Mutating a minibinder against a probable zinc-binding domain-containing protein

The target is a probable zinc-binding domain-containing protein from a Gemmatimonadota bacterium.

Target sequence: MYGEIPLLSREYTLPDGKTYEWYEPDPDYRPVLPEGAVRGDPSRQVYCSALHIPKYFYVDEERECVECGESFAFTGKEQQFWYEQLGFNLNSVAIRCPGCRALRRRASRYGRQIGMARKASAERPDDPTPYLELAEGLVRQFQNGSTGNLDEAIWAARQARKLWPGTPEPDFWEGLSHWMSDRRPEGRKCLSRFRSHPALVRRRYRGMSDEARGLLESED

Starting binder sequence: MTLLDEIDKSVEDESIKEIIRDLIQDPSKVKNVPDVIIDLDGGTANIKYRSPKGKIEYLYINIDPYIEDGENVLTVKVYVDGELKNKIVFRA

Backbone model:
Amino acid sequence: MYGEIPLLSREYTLPDGKTYEWYEPDPDYRPVLPEGAVRGDPSRQVYCSALHIPKYFYVDEERECVECGESFAFTGKEQQFWYEQLGFNLNSVAIRCPGCRALRRRASRYGRQIGMARKASAERPDDPTPYLELAEGLVRQFQNGSTGNLDEAIWAARQARKLWPGTPEPDFWEGLSHWMSDRRPEGRKCLSRFRSHPALVRRRYRGMSDEARGLLESED
Amino acid sequence: MTLLDEIDKSVEDESIKEIIRDLIQDPSKVKNVPDVIIDLDGGTANIKYRSPKGKIEYLYINIDPYIEDGENVLTVKVYVDGELKNKIVFRA
Repeated sequence: MYGEIPLLSREYTLPDGKTYEWYEPDPDYRPVLPEGAVRGDPSRQVYCSALHIPKYFYVDEERECVECGESFAFTGKEQQFWYEQLGFNLNSVAIRCPGCRALRRRASRYGRQIGMARKASAERPDDPTPYLELAEGLVRQFQNGSTGNLDEAIWAARQARKLWPGTPEPDFWEGLSHWMSDRRPEGRKCLSRFRSHPALVRRRYRGMSDEARGLLESED
Repeated sequence: MTLLDEIDKSVEDESIKEIIRDLIQDPSKVKNVPDVIIDLDGGTANIKYRSPKGKIEYLYINIDPYIEDGENVLTVKVYVDGELKNKIVFRA
């Protein structure tokens, strides 16, 4: 990609205490740019010079969105902004298309909900409502980010059930948490129990009931 | 002026400042990793944090790069116990 990178000679002591003579990429190297490339400036990038090659230029990268599978471009101009102005780690890359990033941004409210619910449950441990809000926040954040603390969501759902045995909602959040943790049998058990609950005649649970039904009817 | 310069000016709490810097540059340094969601395209963090005064605080930090009207934008938001404490909008 960059051609033959000039190397600078250095002496390094690694975390294990061993000392090495090491060669690092020259940050002042200016390769010939491919057509359409954006010039990189290694002096503005954040990287470990002993371990990484800096980005001497940026070219548009065609990528597939991890959420929807649509092709999108991570442009050279975006890369320059990320690595030189924002100081993002050079291993950072765009993994979601702009549309899915916008949807995720709209759902970012769940991070705030998690923080509020953690505080409220710590301050009012006898109140089931913060535990329901915590479970909801953790589940919905995971759905939009594919990572998160689903074990805490299950714990919160179980606390809410203990404090409020008549509410069906804990079974919904616990079921989704198992489902997304690839524990489908446990998830099916919880979601089926949720859908059979007498309180589901109430309008407030209709959306949750429809969501649970959709999952239980799916092959995956 | 860089995003890190703006963070240094806008965020008073030195520990929160360091967390934001770590989330941007080296997320592996952030404690309470199970609650940190650092995707490769920005991220969020929900952190149980012990302040210098010993108080437990529940941080939500959102770092969101996007394009708006052809312009590159970054928004950084810091919530403490659900209350917005800092908002930085950084533009190219």

Every structure and binding effect described here is computed rather than measured.

1. Problem: This variant has I to V at position 37 and P to R at position 65. Binder I37 rests against target Q141, T147 and G148, and P65 against target W82 and F88. For predicted binding, is it an upgrade or a downgrade? Solution: A large downgrade. No reliable bound arrangement emerges. Charged arginine may suit the aromatic patch poorly, but this pair alone cannot assign blame.

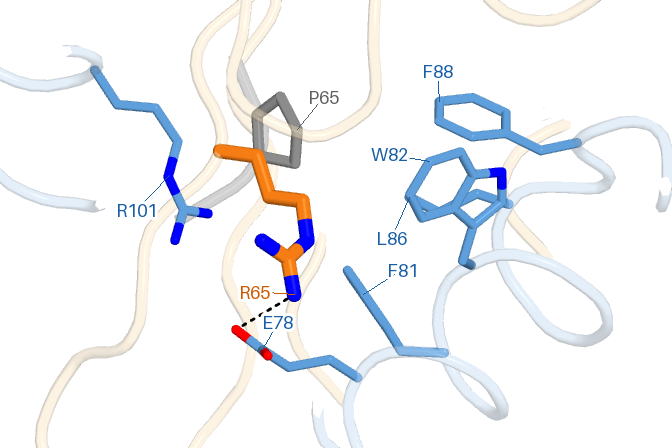
P to R at position 65, with the old side chain gray, the new one orange, and target E78, F81, W82, L86, F88 and R101 blue. Only one of the repeated predictions is pictured each time, with dashes for its possible hydrogen bonds; some don't hold up in repeat predictions, and the text doesn't count them.

2. Problem: Binder N46 hydrogen-bonds to target Q141 and the G111 backbone and touches I114, while binder I47 grazes target R118. Do N to D at position 46 and I to V at position 47 improve predicted affinity? Solution: No, it is about steady, and the parent sequence stays. V47 makes no lasting contact, but D46 forms a salt bridge with target R118, perhaps offsetting the lost hydrogen bonds and packing.

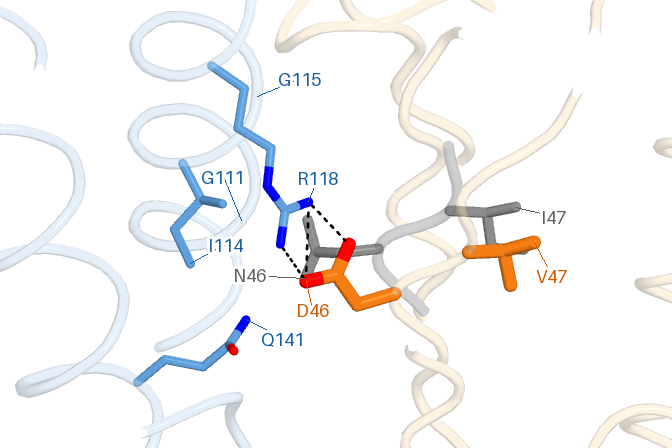
N to D at position 46 and I to V at position 47, with target G111, I114, G115, R118 and Q141.

3. Problem: Binder L3, in the first helix, touches target L86 and shares a backbone hydrogen bond with Q85. Does L to M at position 3 leave modelled binding better or worse? Solution: Far worse. M3 only brushes target Q85, and binder I37 and N46 also lose packing. Branched leucine may seat this helix better than flexible methionine.

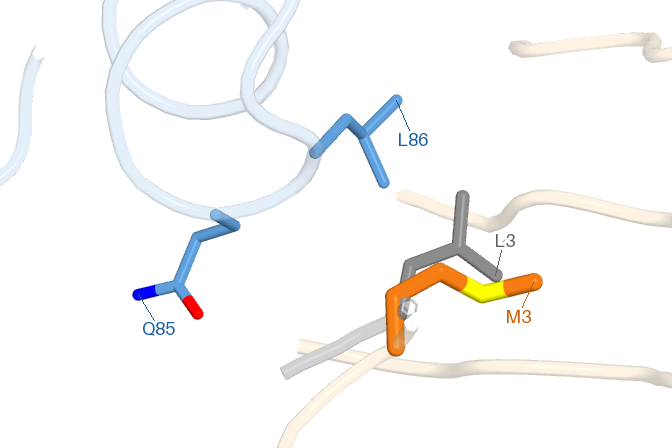
L to M at position 3, with target Q85 and L86.

4. Problem: Binder loop residue L40 lies against target S92, V93 and I95, with a backbone hydrogen bond to V93. Binder N46 meets target G111, I114 and Q141. What do L to V at position 40 and N to I at position 46 do to the predicted interaction? Solution: They loosen it. V40 keeps only its packing with target V93, and I46 meets target R118. Lost hydrogen bonds at either site could be responsible.

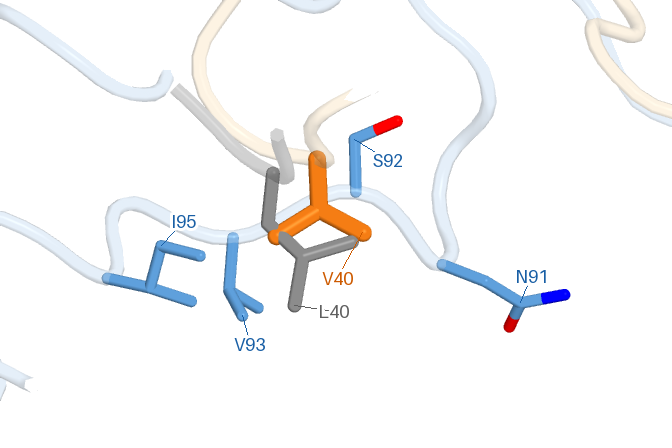
L to V at position 40, with target N91, S92, V93 and I95.

5. Problem: In the binder's third strand, P65 sits on target W82 and F88, and Y66 on target R105. Is P to E at position 65 with Y to F at position 66 a predicted upgrade or downgrade? Solution: A large downgrade, with no dependable placement of the binder. Charge beside the aromatic patch is again a suspect, though the missing tyrosine hydroxyl may contribute.

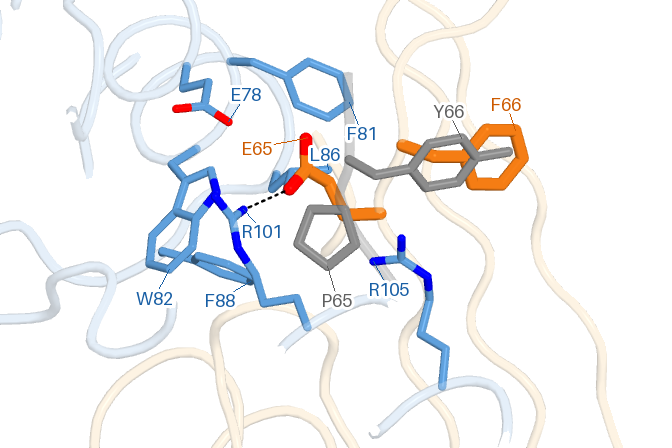
P to E at position 65 and Y to F at position 66, with target residues including W82, F88 and R105.

6. Problem: Binder I67, on the same strand, leans on target E78. Could you tell me whether I to T at position 67 improves computed affinity? Solution: No, it drops sharply. T67 has no lasting target contact, and binder L3, I37 and N46 lose contacts too. The larger nonpolar side chain probably steadies the binder against the glutamate's carbon chain.

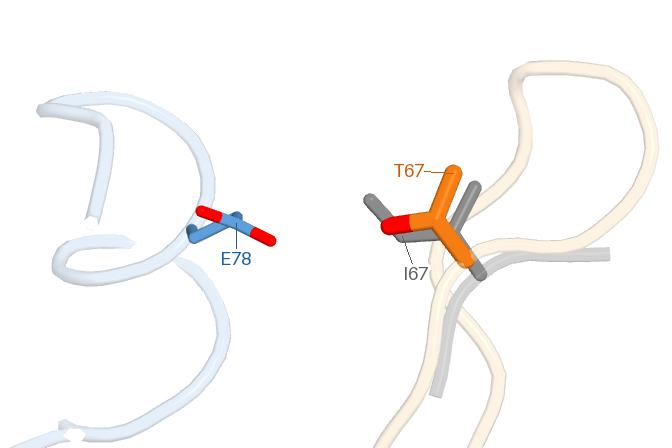
I to T at position 67, with target E78.

7. Problem: Binder P65 contacts target W82 and F88. Does P to R at position 65, alone, leave predicted binding better or worse than in the parent sequence? Solution: Far worse. The complex has no trustworthy arrangement, so this mutation suffices without any change at position 37. The aromatic patch seems to prefer a compact, uncharged partner.

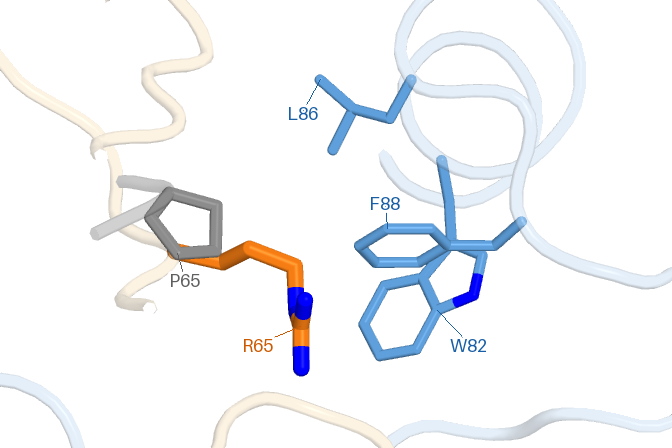
P to R at position 65, with target W82, L86 and F88.

8. Problem: In the binder's fourth strand, N72 touches target F81, and L74 touches target F81 and L86. What do N to H at position 72 and L to P at position 74 do to the modelled interaction? Solution: They loosen it greatly, leaving the binder's placement uncertain. Proline lacks a backbone NH and may disrupt this strand, although the mutations are not separated here.

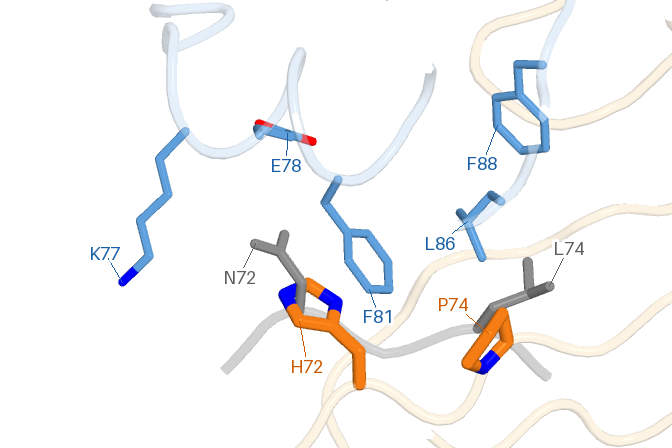
L to P at position 74 and N to H at position 72, with target K77, E78, F81, L86 and F88.

9. Problem: Binder N72 lies against target F81. For predicted binding, is N to H at position 72 alone an upgrade or a downgrade? Solution: A downgrade. H72 touches both target E78 and F81, so the contacts do not explain the decline. The bulkier ring may fit less comfortably.

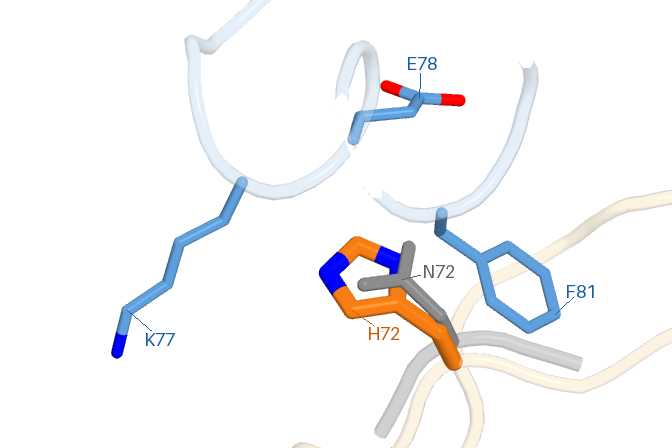
N to H at position 72, with target K77, E78 and F81.

10. Problem: Binder L74 rests on target F81 and L86. Does L to A at position 74 improve predicted affinity? Solution: Yes, and this variant becomes the parent sequence. A74 keeps both partners, although binder N46 loses its contacts with target G111 and I114. A small methyl group may let the strand settle more easily against this hydrophobic surface.

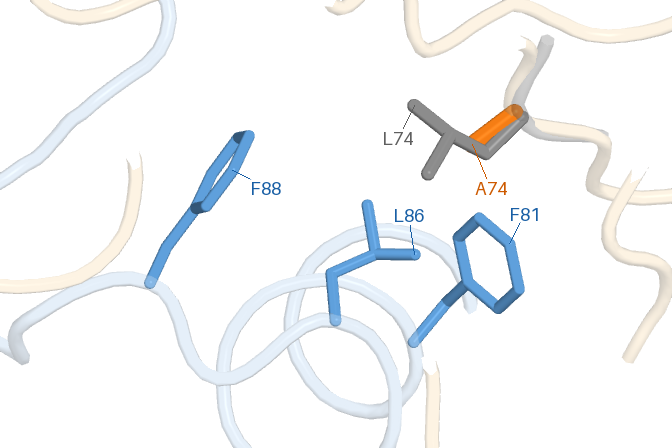
L to A at position 74, with target F81, L86 and F88.

11. Problem: Binder Y58, in the third strand, now touches target R118, and A74 touches target F81 and L86. Do Y to A at position 58 and A to I at position 74 leave computed binding better or worse? Solution: Far worse. A58 meets target G115 instead, and I74 trades target F81 for F88. Either the lost aromatic ring or renewed bulk at position 74 could account for it.

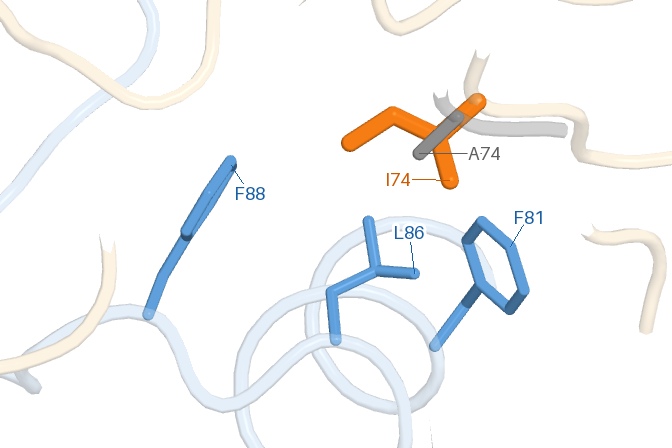
A to I at position 74, with target F81, L86 and F88.

12. Problem: Binder Y60 touches target S108 and G111 and hydrogen-bonds to the S108 backbone. Binder P65 touches target W82 and F88, and its backbone hydrogen-bonds to R101. What do Y to T at position 60 and P to L at position 65 do to the predicted interaction? Solution: They loosen it. T60 keeps only target G111, and L65 only the aromatic pair. New hydrogen bonds elsewhere apparently cannot repay these losses and those at binder I24 and Q25.

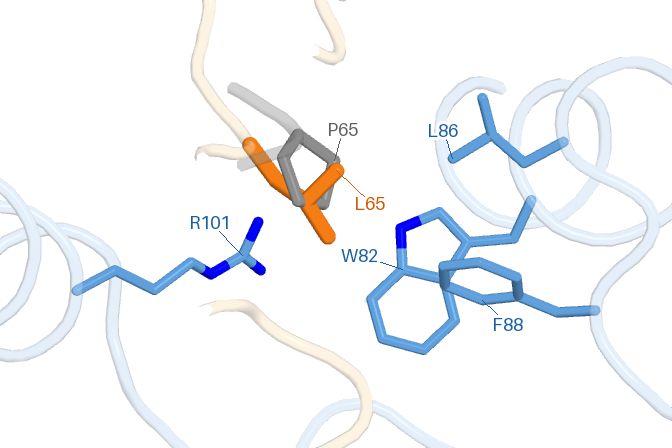
P to L at position 65, with target W82, L86, F88 and R101.

13. Problem: Binder I38, in the first strand, has no lasting target contact, and N62, in the third, grazes target S108. Is I to V at position 38 with N to D at position 62 a predicted upgrade or downgrade? Solution: An upgrade, and both mutations join the parent sequence. Their own contacts are unchanged and do not explain it. Elsewhere, binder N46 regains target I114, while binder D41 loses target I95. Added negative charge might suit the target's arginine-rich helix, but neither mutation is tested alone.

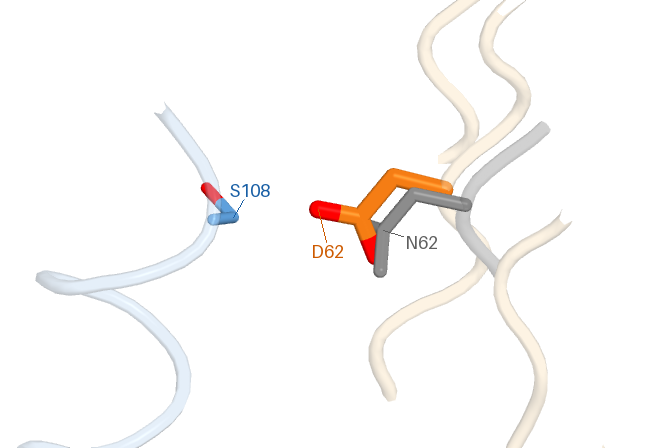
N to D at position 62, with target S108.

14. Problem: Binder N72 touches target E78 and F81, and binder loop residue D81 forms a salt bridge with target K119. Do N to Y at position 72 and D to Y at position 81 improve expected affinity? Solution: No, it drops. Y72 adds target K77, while Y81 touches target K119 without the charge pairing. Bulk at position 72 may be unwelcome, as with histidine, but Y81 could also contribute.

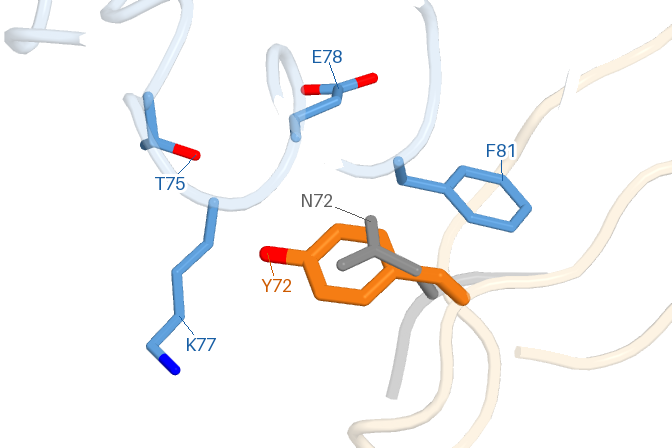
N to Y at position 72, with target T75, K77, E78 and F81.

15. Problem: Binder D81 lies against target K119 and pairs with its charge. Does D to N at position 81 leave predicted binding better or worse? Solution: Neither; it looks about equal, and the parent sequence stays. N81 still touches target K119, suggesting that the salt bridge adds little.

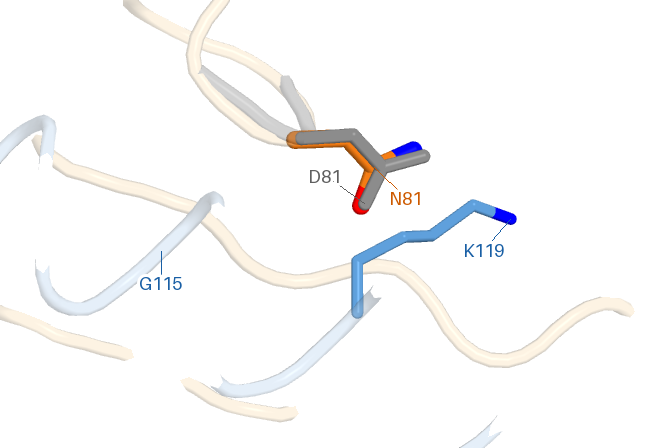
D to N at position 81, with target G115 and K119.

The best design carries I to V at position 38, N to D at position 62 and L to A at position 74. It is predicted to bind far better than the start, with a confidently modelled interface.

Final binder sequence: MTLLDEIDKSVEDESIKEIIRDLIQDPSKVKNVPDVIVDLDGGTANIKYRSPKGKIEYLYIDIDPYIEDGENVATVKVYVDGELKNKIVFRA

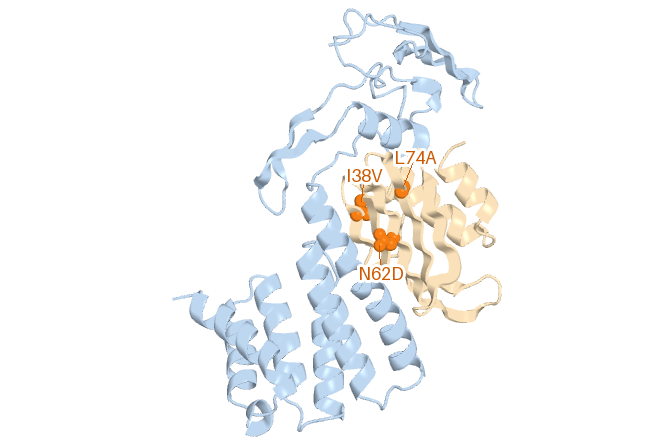
The final complex, with the target pale blue, the binder pale orange and side chains that differ from the start as orange spheres.

The predictions favor a close nonpolar fit over target F81, W82, L86 and F88: leucine at binder position 3, proline at 65 and a small alanine at 74. Alongside, they favor isoleucine at 67 against target E78 and a modest asparagine at 72. Binder I24, I63 and F90 also cover the hydrophobic patch, though they are untested.

Along the target's basic helix, the favored design keeps binder Y58 and Y60, whose replacements fare poorly in paired mutations. Binder D41 and D64, also untested, supply acidic partners for target R96, R101 and R105. Binder positions 46 and 81 appear to accept either asparagine or aspartate.

The predictions argue against charge at binder position 65, methionine at 3, threonine at 67, rings at 72, and probably bulk or proline at 74.